Researcher: The target is an HK97 gp10 family phage protein from Hyphomicrobiales: MVKQTLSASVRQFANMTKMQMRDVFAESVQDVVDAAQLPRAKGGRIPVDTGNLRNSLASGLNGTIGAPDATSYVVTLSQLELGDIAQFAWTAPYARRIELGFSGTDSLGRTYEQAGAHFLGSAVAQWPQFVTANAARLEK

The starting binder is this nanobody: QLQLVESGGGLVQAGGSMRLSCAASRNIIDFKVGWHRQAPGKQRELVAKIRLHLALYADSVKGRFTISRDNTKNTVYLQMNSLKVEDTAVYYCAAYDRYLDEDYWGQGTQVTVSS

In silico complex, binder last:
Amino acid sequence: MVKQTLSASVRQFANMTKMQMRDVFAESVQDVVDAAQLPRAKGGRIPVDTGNLRNSLASGLNGTIGAPDATSYVVTLSQLELGDIAQFAWTAPYARRIELGFSGTDSLGRTYEQAGAHFLGSAVAQWPQFVTANAARLEK
Amino acid sequence: QLQLVESGGGLVQAGGSMRLSCAASRNIIDFKVGWHRQAPGKQRELVAKIRLHLALYADSVKGRFTISRDNTKNTVYLQMNSLKVEDTAVYYCAAYDRYLDEDYWGQGTQVTVSS
């Protein structure tokens, strides 16, 4: 399981109204999850074979987690209010191995190594850019 | 499959207002939705799009047009104020399914702004 919690910090949203903070925060969280869910074939990092990893995404607010679904985060974020904590988890048993990679030796002494996809970590790293871009879209 | 049907187009005098509607055949909360337009002899261009709360507008329409959506009615709106003759075009509703990476388009509605 790969889990990410996102919450607004006062400094990231300085000089915004409460409504503007909610709008920018919710939209930026959607950008992070959109990036995490973007398949390798479309320029992202999440591997897609059967789609099970993408479909294992469970989303929730304030500790209430919904049923897994590849787009569950959009409905969850549509319900977000200021002060909520957004939580996301890829619940497939192999999600952590895909995200972080692994190294190992089998019973025949053969060595295996798989680099991590970092589909979530790379998406989270873009947070400042997403917030900046969304803040620039605020209505005047 | 998703079907989009535009309505609300027609003839309007410059300086006037008009509201376009786009009815979707099912729930579109998961879609990025928007409006595009195509004037005669020109390429189709983005007018406005919206996901959750924040909209993106073409520079030529900022301050005059407002996109909105009502997910309980599966409908997207474009409020057009201070219309100019150069706003004359066929307006298309569009929805993007991020899961399938597919775009869906309406058939378009004509907006004609007379001087």

Modeller: All structures and outcomes here are predicted rather than measured, so real binding may differ.

Researcher: Numbering each chain sequentially, what does glutamate in place of the binder's Tyr57, in CDR2, do?

Modeller: The modelled interface deteriorates. Tyr57 only grazes target Glu139, and the glutamate candidate has no reliable pose. Repulsion between the two acidic side chains is a possible cause. The starting sequence remains the working design.

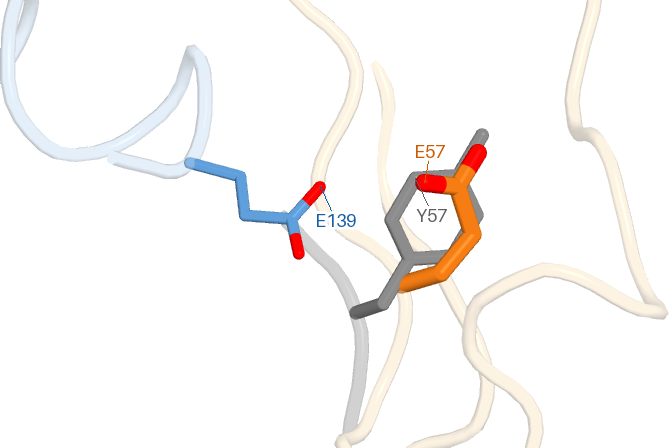
Glutamate (orange) in place of binder Tyr57 (gray), with target Glu139 in blue. Dashes in these pictures mark polar contacts in a single prediction; a bond that most other predictions lack is treated as absent in the text.

Researcher: And histidine in place of Leu52, also in CDR2?

Modeller: The modelled interface deteriorates sharply. Leu52 rests against Ala26, Glu27, Gln30, Leu77 and Ser78 on the target's helices, while histidine yields no dependable pose. Its rigid, polar ring probably fits that surface less well than an aliphatic chain.

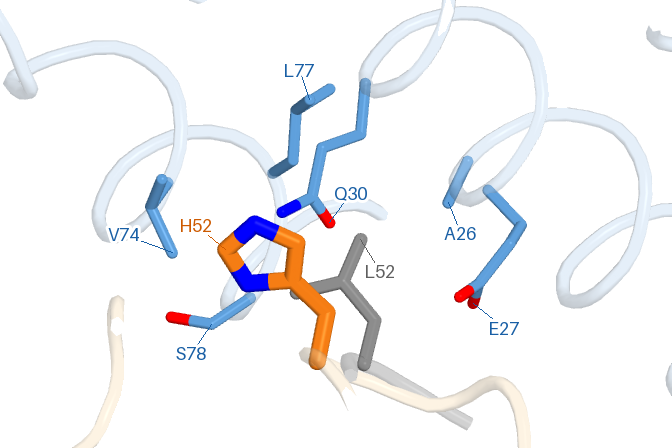
Histidine in place of binder Leu52, overlaid on the earlier pose, with target Ala26, Glu27, Gln30, Leu77 and Ser78.

Researcher: In CDR1, what about valine in place of Ile29?

Modeller: That makes the modelled interface deteriorate. Ile29 lightly brushes target Val74, Val75 and Ser78, and with valine the complex is uncertain. The extra carbon may help isoleucine reach this largely nonpolar patch, though such faint contacts explain little.

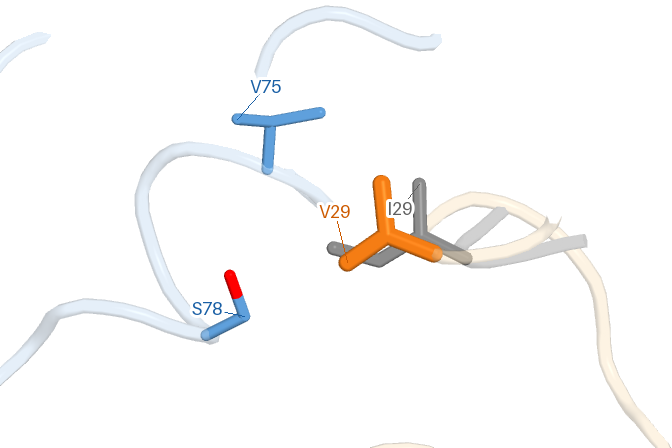
Valine in place of binder Ile29, with target Val75 and Ser78.

Researcher: How does tyrosine in place of the neighbouring Asp30 fare?

Modeller: The modelled interface improves. Aspartate makes a hydrogen bond to target Thr71, whereas tyrosine lies against Thr71, Val74 and Val75. An aromatic ring likely covers this hydrophobic stretch of helix better than a small charged group. This candidate becomes the working design.

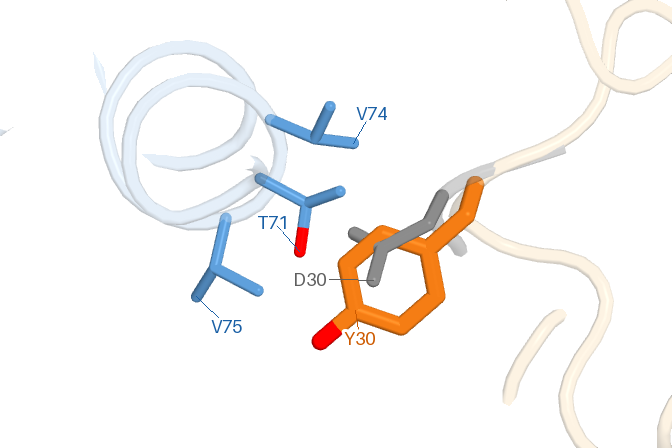
Tyrosine in place of binder Asp30, with target Thr71, Val74 and Val75.

Researcher: What follows from arginine in place of Leu54, in CDR2?

Modeller: A deterioration of the modelled interface. Leucine nestles against target Asp23, Val24, Glu27, Asn134 and Arg137. Arginine forms a salt bridge with Glu27 and hydrogen bonds to the backbone of Asn134 and Arg137, but gives up Val24. Binder positions 52 and 54 also lose their backbone hydrogen bonds to Glu27, and binder Asp101 its salt bridge with target Lys42. The new polar contacts apparently do not repay those losses, so leucine stays.

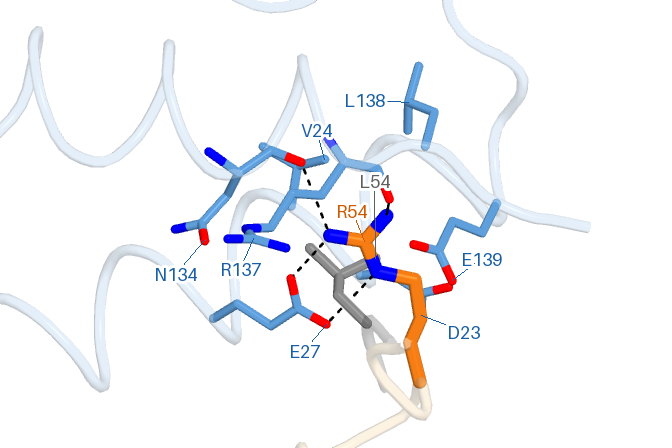
Arginine in place of binder Leu54, with target Asp23, Val24, Glu27, Asn134 and Arg137.

Researcher: And leucine in place of the binder's His53?

Modeller: The modelled interface deteriorates. Both residues sit against target Arg22 and Asp23 and make a backbone hydrogen bond to Glu27, so the contacts do not explain the difference. Polar histidine may simply suit those charged neighbours better.

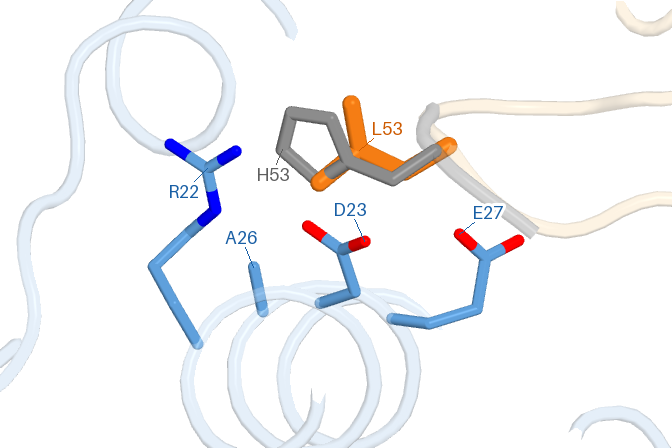
Leucine in place of binder His53, with target Arg22, Asp23 and Glu27.

Researcher: What happens with tyrosine in place of the binder's Leu52?

Modeller: Here the modelled interface deteriorates greatly. In the working design, leucine fits against target Ala26, Glu27, Leu77 and Ser78, with a backbone hydrogen bond to Glu27. The tyrosine candidate cannot be placed with confidence, perhaps because its ring is too bulky for the space between the helices.

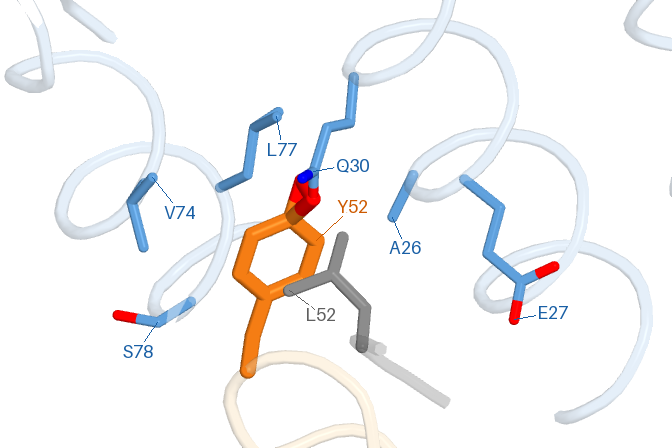
Tyrosine in place of binder Leu52, with target Ala26, Glu27, Leu77 and Ser78.

Researcher: How about histidine in place of the binder's Leu54?

Modeller: The modelled interface deteriorates severely. Leucine's contacts, from target Val24 across to Asn134, give way to an uncertain pose. A flat, polar ring seems a poor replacement for its branched hydrocarbon.

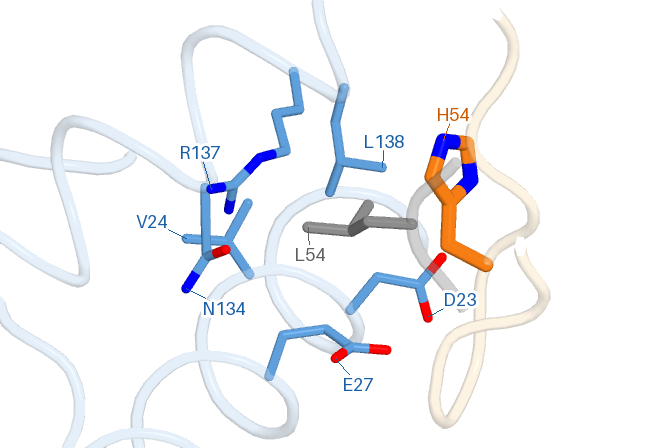
Histidine in place of binder Leu54, with target Asp23, Val24, Glu27 and Asn134.

Researcher: What does aspartate in place of Lys32, in CDR1, do?

Modeller: It improves the modelled interface. Lysine has no consistent target contact, and aspartate only just reaches target Gln30, while binder Arg98 gains contact with target Val74. Direct contacts hardly account for the gain; removing a positive charge might help nearby binder arginines settle. The substitution joins Tyr30 in the working design.

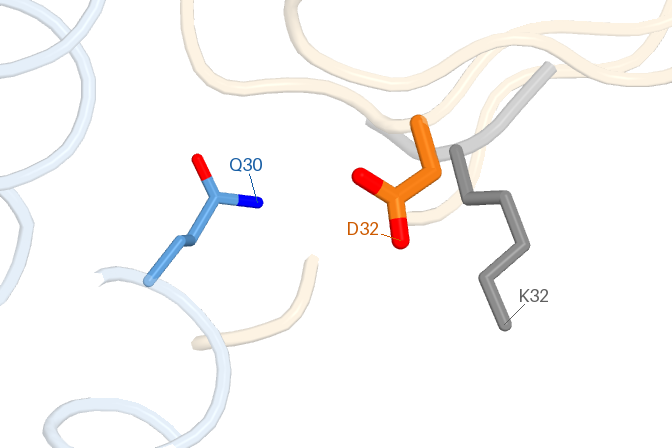
Aspartate in place of binder Lys32, with target Gln30.

Researcher: And tryptophan in place of the binder's Tyr30?

Modeller: The modelled interface improves. In the current design, tyrosine rests only on target Thr71, while tryptophan spans Thr71, Tyr73 and Val74. Binder Arg98 loses its contact with Val74, but the larger ring's coverage of the helix appears to outweigh that. The working design now carries Trp30 and Asp32.

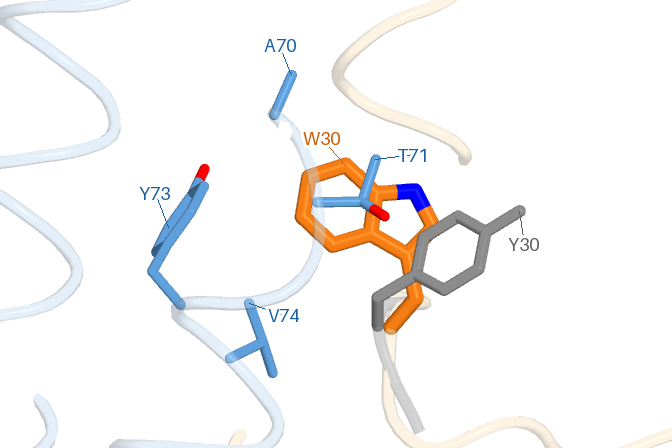
Tryptophan in place of binder Tyr30, with target Thr71, Tyr73 and Val74.

Researcher: On that background, what does histidine in place of the binder's Leu52 give?

Modeller: A large deterioration of the modelled interface. Leucine still lies against target Ala26, Glu27, Gln30, Leu77 and Ser78, and histidine again leaves no trustworthy pose. The CDR1 substitutions evidently do not compensate for a ring here.

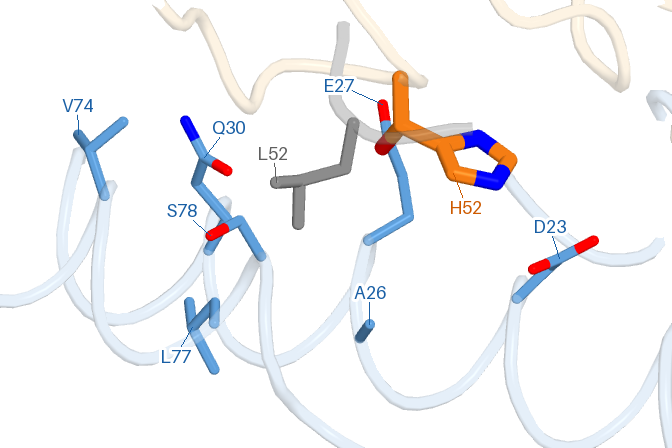
Histidine in place of binder Leu52, with target Ala26, Glu27, Gln30, Leu77 and Ser78.

Researcher: And isoleucine in place of that same Leu52?

Modeller: The modelled interface holds about level. Isoleucine keeps target Leu77 and Ser78, trading the packing against Ala26, Glu27 and Gln30 for contact with Val74 and a backbone hydrogen bond to Glu27. The site seems to accept an aliphatic chain of this size with either branching. The working design keeps leucine.

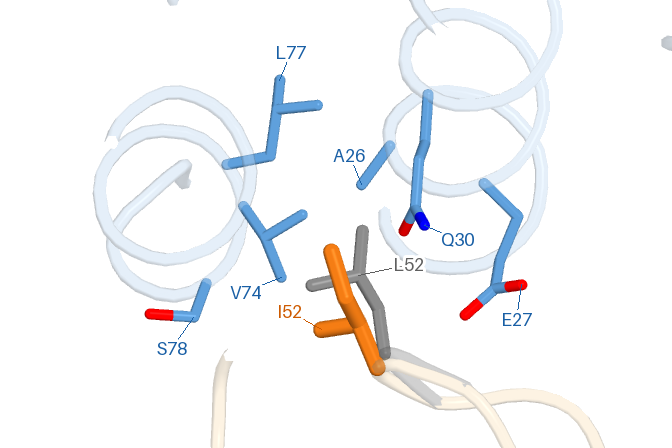
Isoleucine in place of binder Leu52, with target Glu27, Val74, Leu77 and Ser78.

Researcher: What about glycine in place of the binder's Leu54?

Modeller: The modelled interface deteriorates markedly. The backbone hydrogen bond to target Glu27 survives, but this position's packing against Asp23, Val24, Glu27 and Asn134 disappears, and binder His53 loses target Arg22. This suggests that the side chain supplies much of the position's value.

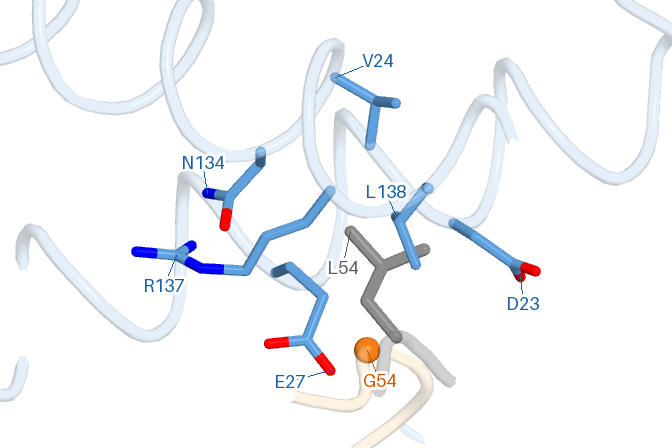
Glycine in place of binder Leu54, with target Asp23, Val24, Glu27 and Asn134.

Researcher: With Trp30 and Asp32 in the binder, how does leucine in place of His53 fare?

Modeller: Once more the modelled interface deteriorates. Leucine retains the contacts with target Arg22, Asp23 and Glu27. Elsewhere, binder Arg98 gains a hydrogen bond to target Tyr73, but binder Arg51 loses its salt bridge with Glu27, so the cost may be partly indirect.

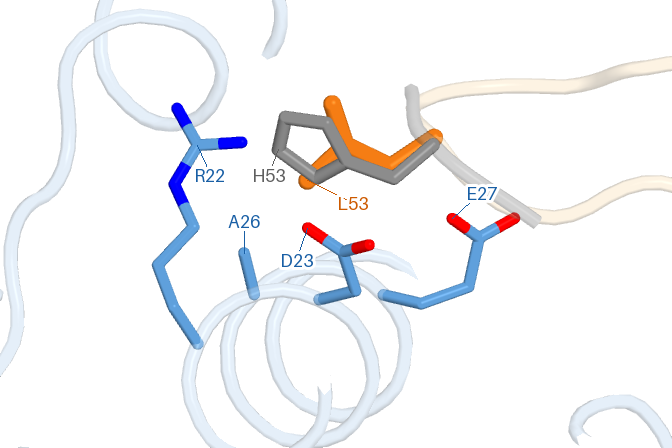
Leucine in place of binder His53, with target Arg22, Asp23, Ala26 and Glu27.

Researcher: And histidine in place of Leu54 in this working design?

Modeller: The modelled interface deteriorates steeply, as before. No convincing pose replaces leucine's fit against target Asp23, Val24, Glu27 and Asn134. The same result on both backgrounds points to a local mismatch.

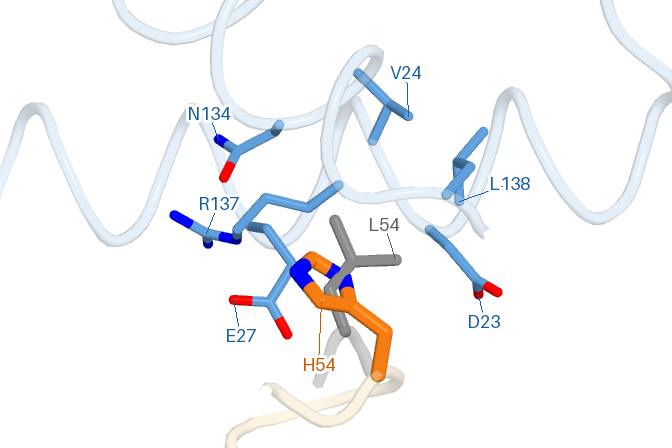
Histidine in place of binder Leu54, with target Val24, Glu27, Asn134 and Leu138.

Researcher: What does valine in place of that Leu54 do?

Modeller: It makes the modelled interface deteriorate heavily, and the pose becomes unreliable. Valine is hydrophobic but shorter, and branches next to the backbone, so it may fail to span target Val24 and Asn134 as leucine does. Reach and shape seem to matter alongside hydrophobicity.

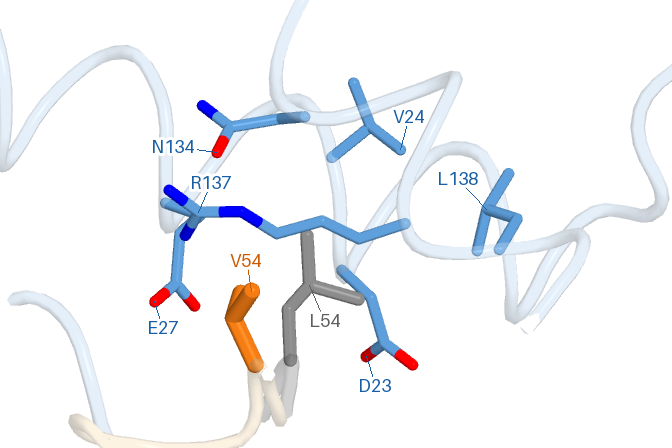
Valine in place of binder Leu54, overlaid on the earlier pose, with target Asp23, Val24, Glu27 and Asn134.

Researcher: How about aspartate in place of the binder's His53?

Modeller: The modelled interface deteriorates drastically, with no credible pose. Histidine sits beside target Arg22, but also Asp23 and Glu27. Repulsion from those acids plausibly outweighs any attraction of aspartate to the arginine.

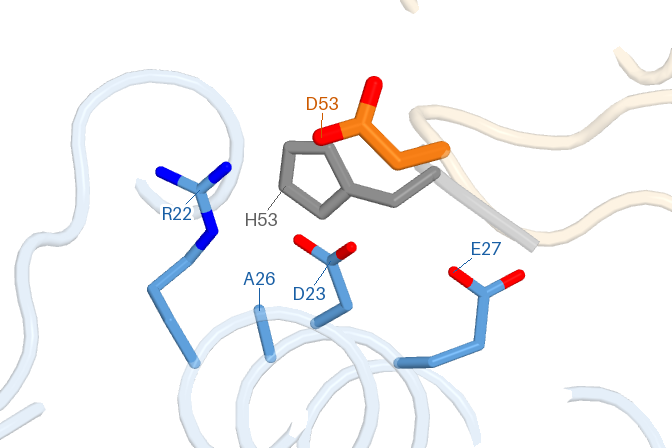
Aspartate in place of binder His53, overlaid on the earlier pose, with target Arg22, Asp23 and Glu27.

Researcher: In CDR3, what happens with alanine in place of Arg98?

Modeller: The modelled interface deteriorates by a wide margin. Arginine forms a salt bridge with target Asp34, while alanine makes no lasting contact. Binder Trp30 also loses target Tyr73. The long, positive side chain probably anchors CDR3 to the acidic helix, and it stays in the working design.

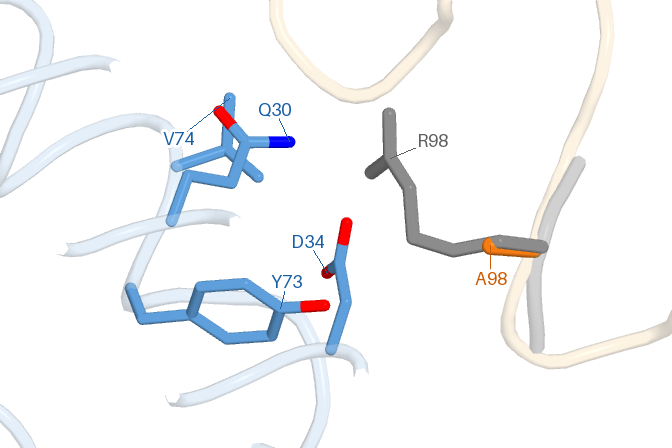
Alanine in place of binder Arg98, with target Gln30, Asp34, Tyr73 and Val74.

Researcher: Which design is best overall?

Modeller: The one with tryptophan in place of Asp30 and aspartate in place of Lys32. Its modelled interface is confidently predicted and greatly improved over the start: QLQLVESGGGLVQAGGSMRLSCAASRNIIWFDVGWHRQAPGKQRELVAKIRLHLALYADSVKGRFTISRDNTKNTVYLQMNSLKVEDTAVYYCAAYDRYLDEDYWGQGTQVTVSS

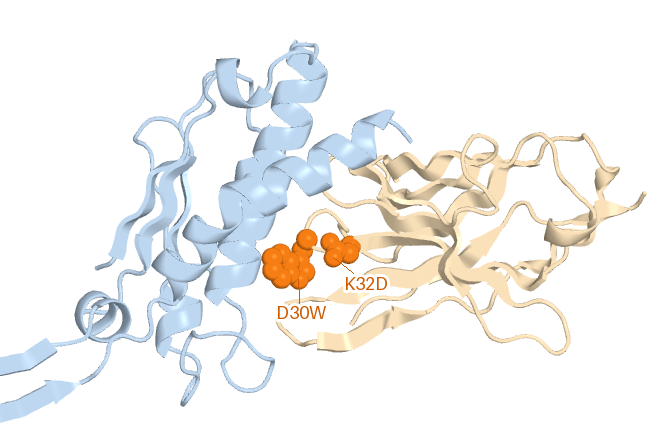
The final complex, with the target pale blue, the binder pale orange, and the substituted Trp30 and Asp32 side chains as orange spheres.

Researcher: What does this target want from a binder?

Modeller: The predictions favor positive charge facing the target's acidic helix: binder Arg51 pairs with Glu27, Asp31 and Asp34, and binder Arg98 with Asp34. In CDR2 they favor leucine or isoleucine at 52, histidine at 53 and leucine at 54, with backbone hydrogen bonds to target Glu27.

In CDR1 they favor a large aromatic at 30, tryptophan above tyrosine, over target Thr71, Tyr73 and Val74. They also prefer isoleucine at 29, against target Val74 and Val75, and aspartate over lysine at 32. Binder Tyr99 meets target Arg54, Asn55 and Ala70, and binder Asp101 pairs with target Lys42, though no substitution tests these two positions or Arg51.

On the binder, the predictions argue against rings at 52, leucine or aspartate at 53, smaller or polar residues at 54, glutamate at 57, and trimming Ile29 or Arg98.